User: The target is a DUF2490 domain-containing protein from Chishuiella, and the binder is a nanobody.
Target sequence: MKNLKVIIIGILGLVSNHLKAQLSPPGLGKADVVQWSALGIKQDINDKWQSVTYTGWGNKSEHDKYNPLEKNAIWILNQEFYKKINDKWRYSFALSYRRQNEFETNEFGDETKDVKQEFRVYGRINYQINLDKLKITPTFRQELRRFYTSDFKNDGDDWQLRSRFRIQFAYKLDEEERHKITASAESLFSTKYDIEKEDWSEFDYNESRFTLYYSYSPKNIPAQFNIGYMNNLVGNHNPYSVNYFAFDVILTNIF
Starting nanobody sequence: QVQLQESGGGLVQAGGSLRLSCAASGNIRASDTMGWYRQAPGKEREFVASITYVGKAFYADSVKGRFTISRDNAKNTVYLQMNSLKPEDTAVYYCAVYRHGYVGYDGDTYYWGQGTQVTVSS

Predicted structure:
């Protein structure tokens, strides 16, 4: 308990590196095709603080099929608070809950469904580089993840510390800034606590995520509509890819 | 491209009132927040007030109760009614449009006016 508090405080005190989030698809592990949908509400709290609340749903295909809407895979509820330091620097902290269905099929074709739950706290810091029509945003995100079974019990290796480094390129397509293309690359590294050994594993590369999004911001509605694609390259030595098709909407200051 | 033109500044005695106006031209969105900042000589620019498209207003503690912000969405114009003015309110007042991007201030941008001088004499 003390060590986790010191780690969290230490992360918040280290204002050294940079990057931002979107309502991005979660990593689901092995899957063929994933469809992701999310709805977020962004509200100003005051001139320097902003609240972002979002919920999202992920669906996936069965193995050897192409219907990504066949099985519900995950539900997410996320609350994040951002602080604007100045025109370039921002940081945030967040709480997140995930409920993920994991499907297993044995050699006889019998399928079982297990539920994995996760509570997550995280912080991020980012820096914004503005180059006329192009914005470049490196981001650093530090997460502490705790995993549970469906009945909220621990099942062993329950803790993960994860570091995420992302660079994002956003290009405005018109002078009215209603149309935008966004591309990103992100690398994820982690260490896990092994309860039996009472020690943390080595800090290792886990996966990369590559995104391409189109954004539309209408003039008379306080909304941004986003459609996109993510390639999630998972693993170090024998990597595999998962393809995500994403739709999300962010509503701004609707209350 | 957003251009902002402030008006209504001037000299006033302590306890008096002024009303600032700012007309925005160009592409203003429903997600854009309009507001006012001020900068006294030798000091950093500070937040005064802002108002969202739906009319929710935010105020700095130093002006709460004395200043009132309002917005005419049809004219893309923001107003700052300043009552019970104090010598400490003396500053250049800047109109601002804050364009919200995605989450986490991603793509968020300020557009600034040229400023209008407000001087409060004791």
């Amino acid at each position: 308990m003390k060590n986790l508090k010191v780690i969290i405080i230490g992360i918040l005190g280290l204002v050294s590196n940079h990057l931002k989030a979107q309502l991005s698809p979660p990593g689901l592990g092995k899957a063929d095709v994933v469809q992701w949908s999310a709805l977020g509400i962004k509200q100003d709290i005051n001139d320097k603080w902003q609240s972002v609340t979002y919920t999202g749903w992920g669906n996936k295909s069965e193995h050897d099929k192409y219907n990504p809407l066949e099985k519900n895979a995950i539900w997410i509820l996320n609350q994040e608070f951002y602080k604007k330091i100045n025109d370039k620097w921002r940081y945030s902290f967040a709480l997140s809950y995930r409920r993920q269905n994991e499907f297993e099929t044995n050699e006889f074709g019998d399928e079982t469904k297990d539920v994995k739950q996760e509570f997550r706290v995280y912080g991020r810091i980012n820096y914004q580089i503005n180059l006329d029509k192009l914005k470049i945003t490196p981001t650093f995100r530090q997460e502490l993840r705790r995993f549970y079974t469906s009945d909220f019990k621990n099942d062993g290796d329950d803790w993960q510390l994860r570091s995420r480094f992302r660079i994002q390129f956003a290009y405005k397509l018109d002078e009215e800034e209603r149309h935008k293309i966004t591309a990103s690359a992100e690398s994820l590294f982690s260490t896990k606590y092994d309860i039996e050994k009472e020690d943390w594993s080595e800090f290792d590369y886990n996966e990369s995520r590559f995104t391409l999004y189109y954004s539309y911001s209408p003039k008379n509605i306080p909304a941004q509509f986003n459609i996109g694609y993510m390639n999630n390259l998972v693993g170090n030595h024998n990597p595999y890819s998962v393809n995500y098709f994403a739709f999300d909407v962010i509503l701004t200051n609707i209350f | 491209q957003v251009q902002l033109q402030e008006s209504g500044g001037g000299l006033v005695q302590a306890g008096g009132s002024l009303r600032l106006s700012c007309a925005a031209s160009g592409n203003i969105r429903a997600s854009d927040t309009m507001g006012w900042y001020r900068q006294a000589p030798g000091k950093e620019r500070e937040f005064v007030a802002s108002i969202t498209y739906v009319g929710k207003a935010f105020y700095a503690d130093s002006v709460k109760g004395r200043f009132t912000i309002s917005r005419d969405n049809a004219k893309n114009t923001v107003y700052l009614q300043m009552n019970s003015l104090k010598p400490e309110d003396t500053a250049v007042y800047y109109c601002a449009v804050y364009r919200h991007g995605y989450v986490g201030y991603d793509g968020d941008t300020y557009y600034w006016g040229q400023g209008t001088q407000v001087t409060v004499s004791s």
Every structure here, and every effect on binding, is a computed guess rather than a measurement. Residues are numbered sequentially along each chain. What does Y53F + Y98R do, with F53 in CDR2 and R98 in CDR3?

Model: The double mutant outperforms the starting design in silico and becomes the incumbent. Y98 has only slight contact with the target's K84, whereas R98 forms a salt bridge with the target's D44. Position 53 has no steady target contact before or after. The new charge pair is a likely reason for the gain, but the two mutations aren't tested apart.

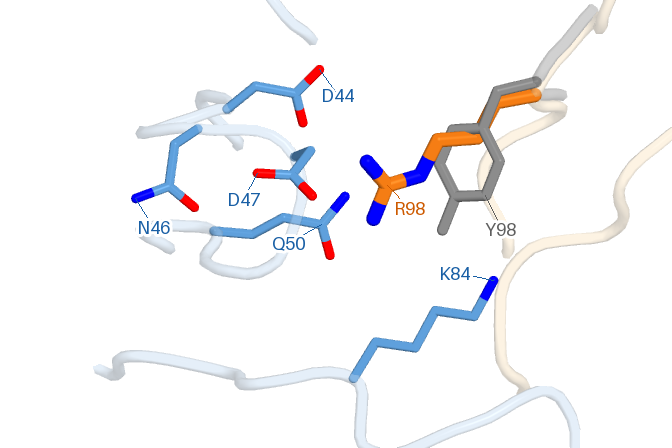
Y98R, with the old side chain in gray, the new one in orange and target residues including D44 and K84 in blue. In every panel, a dashed line is a polar contact in that particular model; the discussion ignores those that don't recur across predictions.

User: On that incumbent, what about R99P + Y102R, both in CDR3?

Model: Computed binding goes down sharply, so the incumbent stays. P99 loses the salt bridge that R99 makes with the target's E177. R102 still reaches the target's D248, now through a salt bridge, and also hydrogen-bonds to the target's Y213, so it looks well connected. Proline's stiffness may disturb the loop, but the contacts don't settle which mutation does the harm.

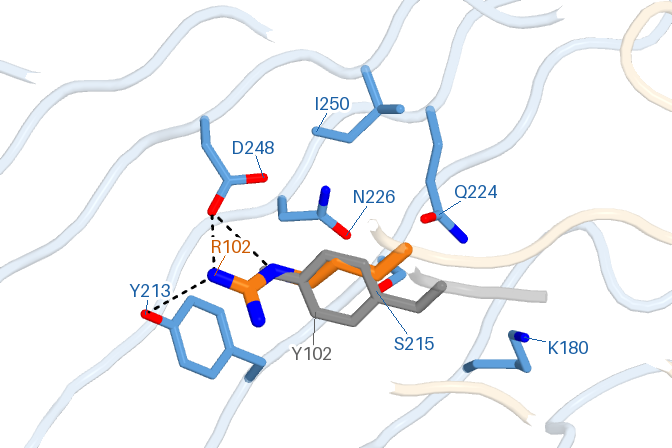
Y102R beside target residues Y213, N226 and D248.

User: And H100N alone? That swaps an aromatic ring for a small amide in CDR3.

Model: The predicted effect is neutral, and H100N isn't carried forward. N100 keeps what H100 has: hydrogen bonds to the target's K42 and Q50, and contact with K42 and T252. Both side chains are polar, which probably explains why either one serves.

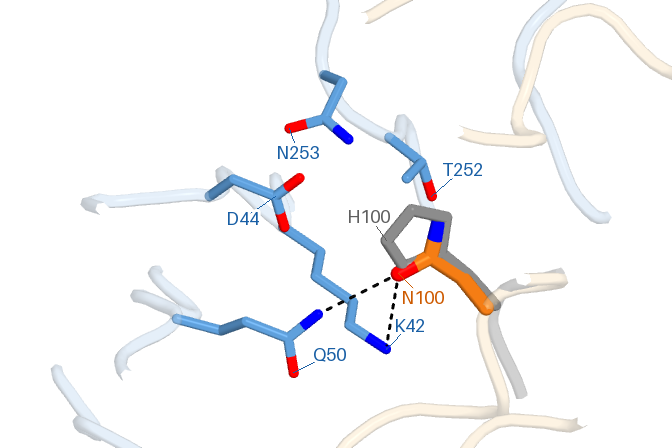
H100N beside target residues K42, Q50 and T252.

User: Now H100N again, joined to two CDR3 neighbors: H100N + Y105N + D106E.

Model: This triple mutant is a better predicted binder and becomes the new incumbent. Y105 lies against the target's R166 and Q168; N105 instead hydrogen-bonds to the target's R124, T139 and R166. E106 keeps D106's salt bridges to the target's K135 and K180, and its backbone adds a hydrogen bond to R90. Since H100N alone is neutral, the gain probably involves the other two, perhaps through N105's polar contacts, but their shares can't be separated.

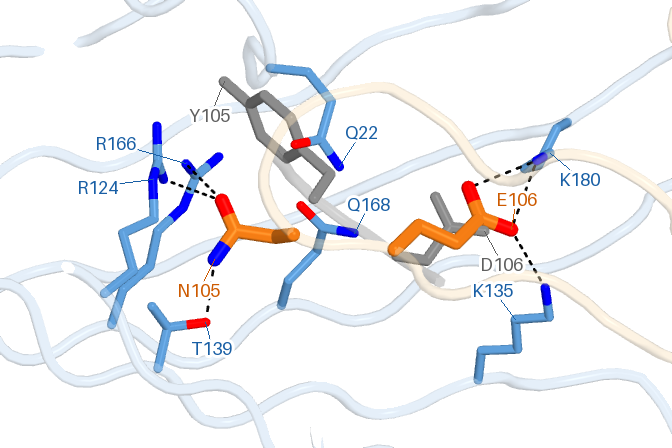
Y105N and D106E beside target residues R124, K135, T139, R166 and K180.

User: What happens with R29Y in CDR1 plus N105Y + E106Q in CDR3?

Model: This one underperforms the incumbent in silico and is dropped. Y29 gains surface contact, touching the target's E176, R178, S217 and K219. Y105 gives up N105's side-chain hydrogen bonds and rests on the target's Y82, R124 and R166. Q106 loses both salt bridges, to K135 and K180. Glutamine has no charge to offer those lysines, a plausible cost, though three mutations change at once.

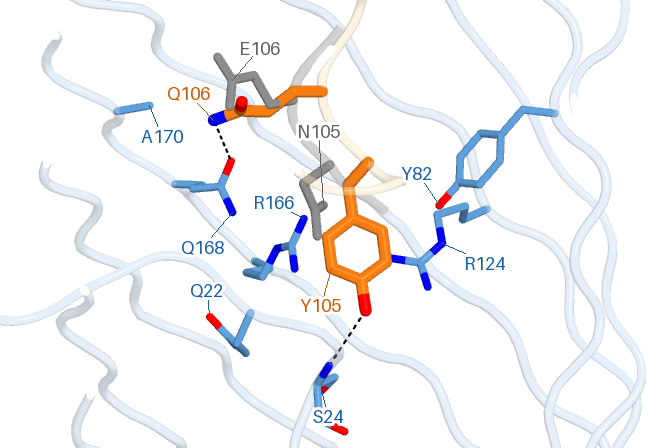
N105Y and E106Q beside target residues Y82, R124, R166 and Q168.

User: Next, N27R in CDR1 with D108G in CDR3?

Model: It is predicted to impair binding badly, and the incumbent stands. In the incumbent, N27 touches the target's E176, while D108 forms a salt bridge with the target's K42 and hydrogen-bonds to Q50. For the mutant, the model settles on no reliable arrangement, so there are no new contacts to interpret. Glycine cannot replace the acid's charge, which may be part of the problem, but the pair leaves the blame open.

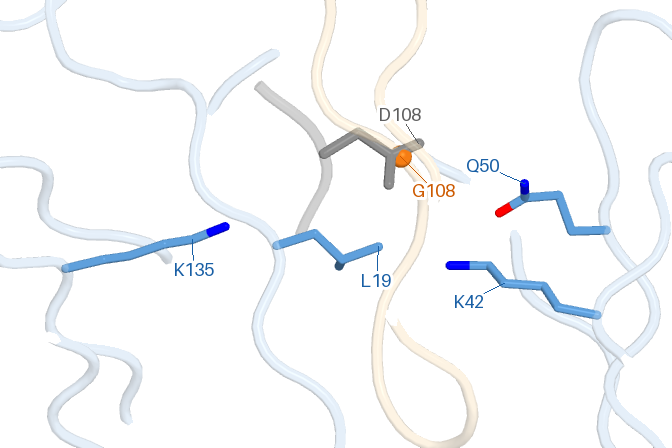
D108G beside target residues K42 and Q50.

User: How about A30G in CDR1 with F53L in CDR2?

Model: This mutant is a poorer predicted binder, so neither mutation is kept. A30 shares a backbone hydrogen bond with the target's K219 and sits against N220, I221 and P222. G30 loses that bond and keeps only faint contact, while L53 gains contact with P222. Glycine's missing side chain and added flexibility may loosen this edge, though F53L isn't ruled out.

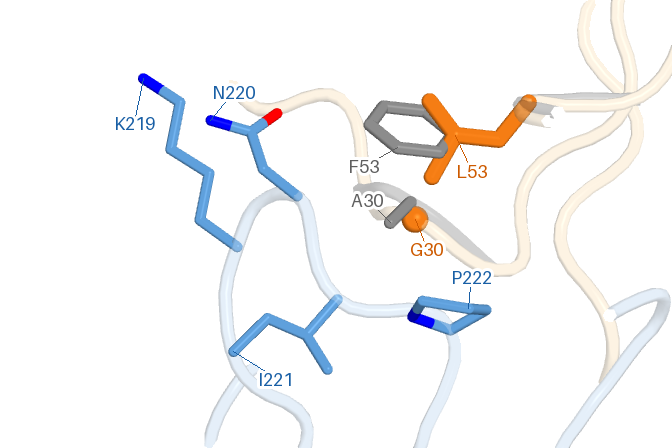
A30G and F53L beside target residues K219, N220, I221 and P222.

User: Then N100R, a single mutation that puts a positive charge in CDR3?

Model: Computed binding falls steeply, and N100 stays. R100 forms a salt bridge with the target's D44 and still touches T252, but the hydrogen bond to Q50 goes. So does the salt bridge between the binder's D108 and the target's K42. A likely reason is that a long, positive side chain is poorly suited to a spot beside K42, and the new pairing doesn't compensate.

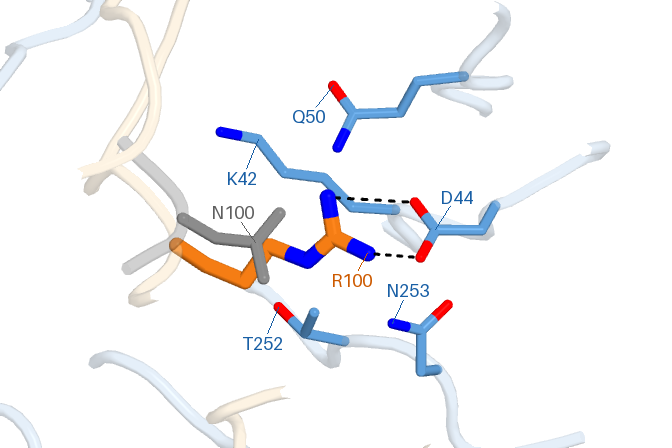
N100R beside target residues K42, D44, Q50 and T252.

User: What does G104N + Y110R do, both in CDR3?

Model: The predicted effect is negative, and the incumbent is unchanged. N104 keeps the backbone hydrogen bond to the target's Y82 and adds one to R166. Y110, however, hydrogen-bonds to the target's K84 and lies against it; R110 loses both contacts and brings a second positive charge there. That repulsion is the more likely cause, although the mutations come as a pair.

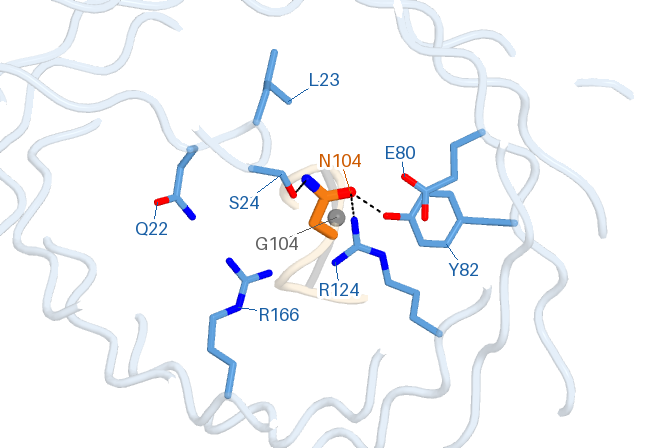
G104N beside target residues Y82, R124 and R166.

User: D108 comes up again, this time alone: D108T?

Model: The mutant does far worse than the incumbent in silico, and here the loss belongs to one mutation. T108 hydrogen-bonds to the target's R90, and its backbone to Q128, but the salt bridge to K42 and the hydrogen bond to Q50 are gone. Threonine is polar but uncharged, so it probably can't stand in for the acid facing K42.

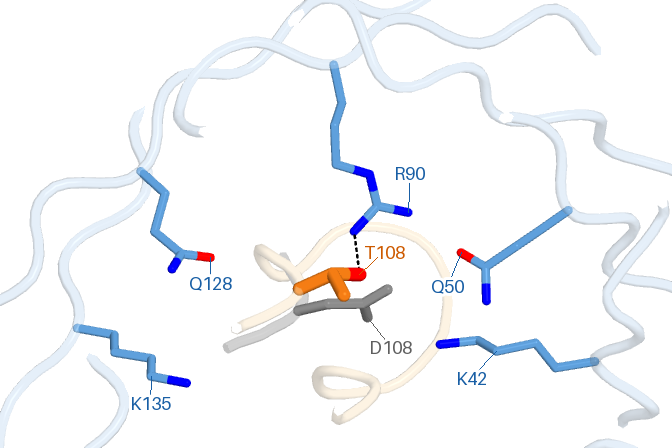
D108T beside target residues K42, Q50, R90 and Q128.

User: And S31R in CDR1 with G104E + Y110R in CDR3?

Model: A large predicted loss, so all three are discarded. On paper the mutant gains charge pairs: R31 with the target's E177, E104 with R124 and R166, and R110 with D87. Yet R31 also comes near the target's K180, and R110 near K84, where Y110's contacts vanish. Like charges may outweigh the new pairs, but the contacts don't single out one culprit.

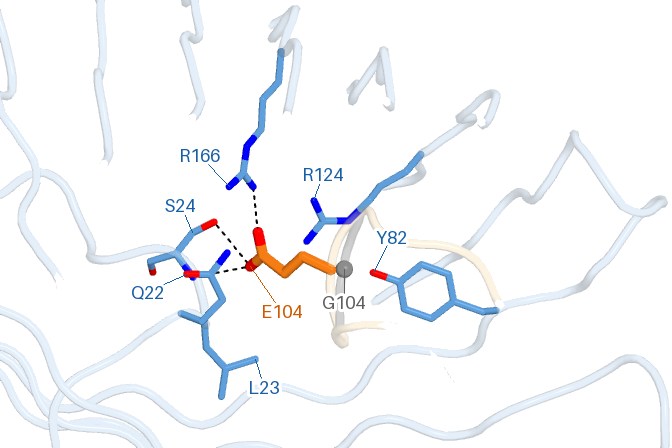
G104E beside target residues S24, Y82, R124 and R166.

User: What of N27T alone in CDR1?

Model: Predicted binding barely moves, and the incumbent keeps N27. Both residues touch the target's E176; T27 also hydrogen-bonds to it and reaches K219. Swapping one small polar side chain for another probably asks little of this edge.

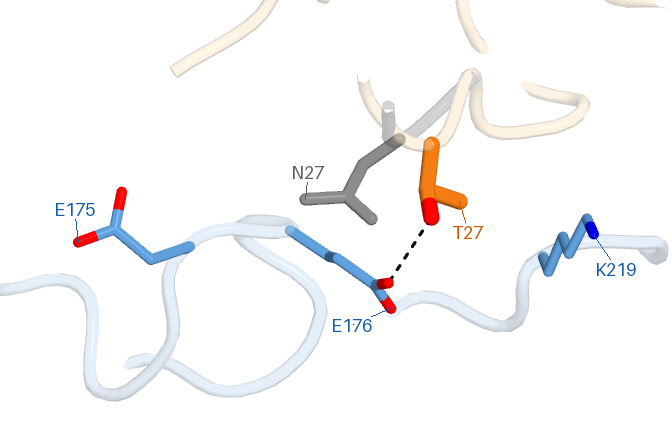
N27T beside target residues E175, E176 and K219.

User: Y111R, at the end of CDR3?

Model: It comes out level with the incumbent and isn't adopted. Y111 hydrogen-bonds to the target's E177; R111 loses that and sits near the positively charged K172. The binder's R99 also loses its salt bridge to E177. Those changes look unfavorable, so the contacts don't explain the neutral result.

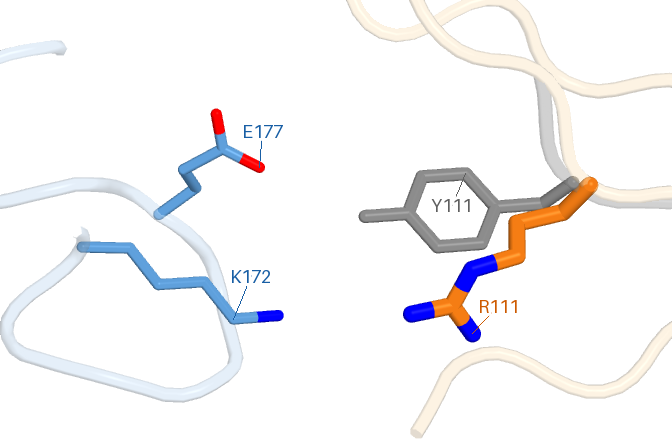
Y111R beside target residues K172 and E177.

User: R99 is mutated again in R99I + N105Q. How does that pair fare?

Model: No real difference is predicted, and the incumbent remains. I99 still touches the target's E177 but has no salt bridge with it. Q105 keeps a hydrogen bond to the target's R166, loses those to R124 and T139, and touches Q168. Glutamine carries the same amide group as asparagine, which may be why position 105 accepts it.

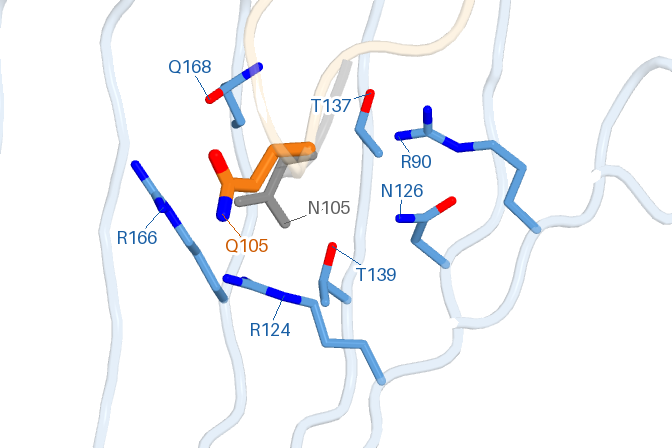
N105Q beside target residues R124, T139, R166 and Q168.

User: What about I28D + A30W in CDR1 with T52P in CDR2?

Model: This mutant is a much poorer predicted binder, and the incumbent holds. W30 still touches the target's I221 and P222 but loses the backbone hydrogen bond to K219. P52 stays against N253, and D28 makes only weak contact. The whole binder settles differently, and N27 and R29 lose their contacts. Tryptophan's bulk may be too much where alanine fits closely, but the other two mutations could contribute.

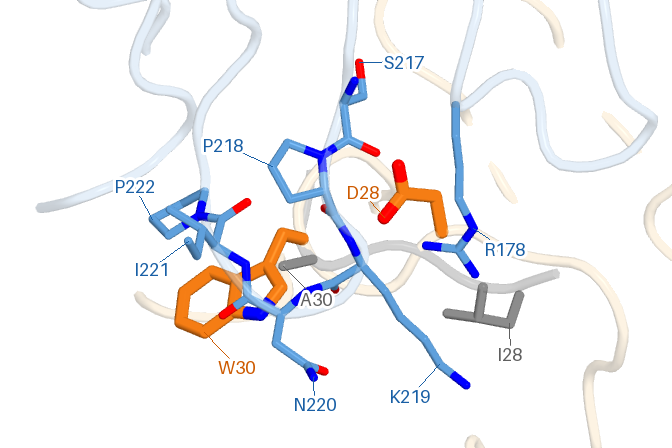
I28D and A30W beside target residues R178, K219, I221 and P222.

User: And S31D in CDR1 with G104N in CDR3?

Model: The mutant matches the incumbent in silico without replacing it. D31 stays against the target's T252, as S31 does. The backbone hydrogen bond at position 104 moves from the target's Y82 to R166, while N105 loses its contact with R166. The small shifts may simply balance out.

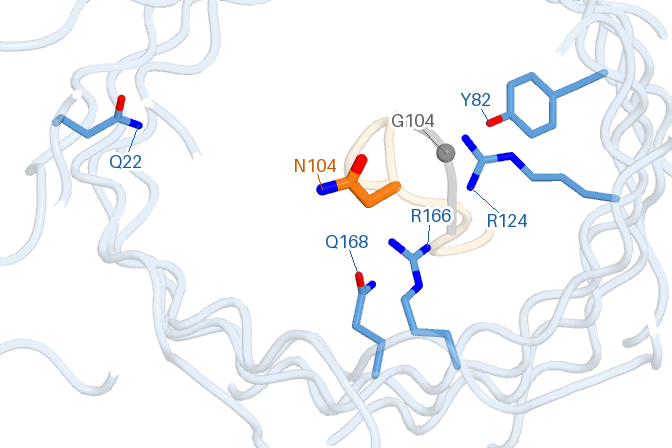
G104N beside target residues Y82, R124 and R166.

User: Finally for CDR1, R29P alone?

Model: R29P is predicted to improve binding and becomes the incumbent. R29 hydrogen-bonds to the backbone of the target's E177 and touches S217. P29 gives up that bond but touches both R178 and S217. Nearby, N27's backbone now hydrogen-bonds to R178, and A30's backbone partner changes from K219 to P218. Proline's rigidity may help hold CDR1 in a suitable shape.

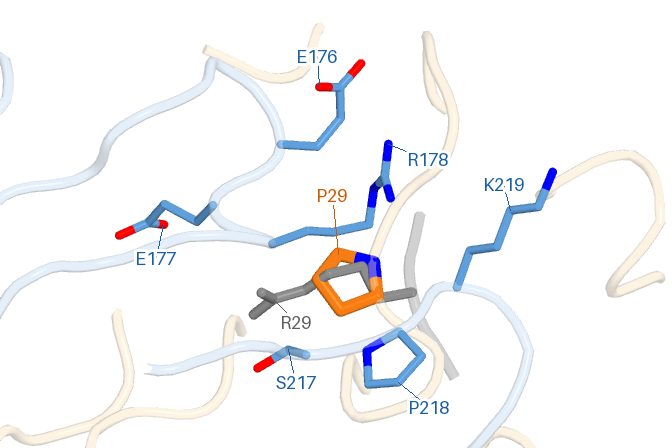
R29P beside target residues E177, R178, S217 and P218.

User: So which design is best overall, and how far is it from the start?

Model: The R29P mutant is, carrying R29P + Y53F + Y98R + H100N + Y105N + D106E. It is predicted to bind far better than the starting design.
Best design sequence: QVQLQESGGGLVQAGGSLRLSCAASGNIPASDTMGWYRQAPGKEREFVASITFVGKAFYADSVKGRFTISRDNAKNTVYLQMNSLKPEDTAVYYCAVRRNGYVGNEGDTYYWGQGTQVTVSS

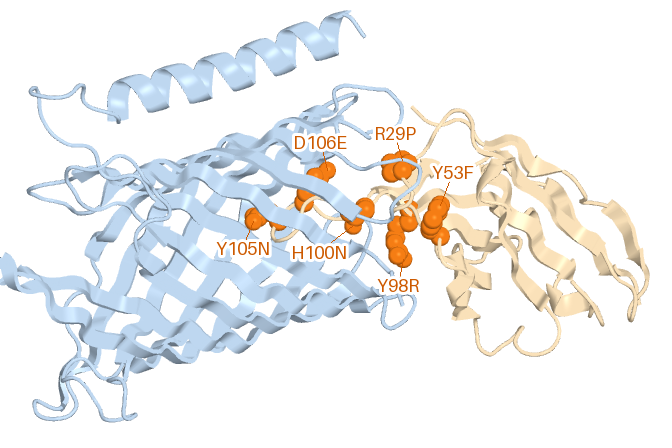
The whole complex, with the target in pale blue, the binder in pale orange and the side chains that differ from the start as orange spheres.

User: What does this target want from a binder, then?

Model: The predictions favor a CDR3 whose charges answer the target's. The clearest need is an acid at 108, facing K42 and Q50: threonine alone there is very costly, and glycine fails in a pair. An acid at 106, near K135 and K180, also looks valuable, though its loss is only tested alongside other mutations. Arginine at 98 suits D44, with the same doubt.

Position 100 favors a small or medium polar side chain; histidine and asparagine are equivalent, while arginine is strongly disfavored. Position 105 seems to suit an amide near R166. Tyrosine at 110 looks worth keeping beside K84, since both mutants with arginine there lose.

In CDR1, proline at 29 helps on its own. Alanine at 30 seems the right size, as glycine and tryptophan both appear in losing combinations. Position 27 accepts threonine, and 111 accepts arginine.

What to avoid is extra positive charge near K42 or K84, and trusting a new salt bridge by itself: R100 gains one and still loses badly in the predictions.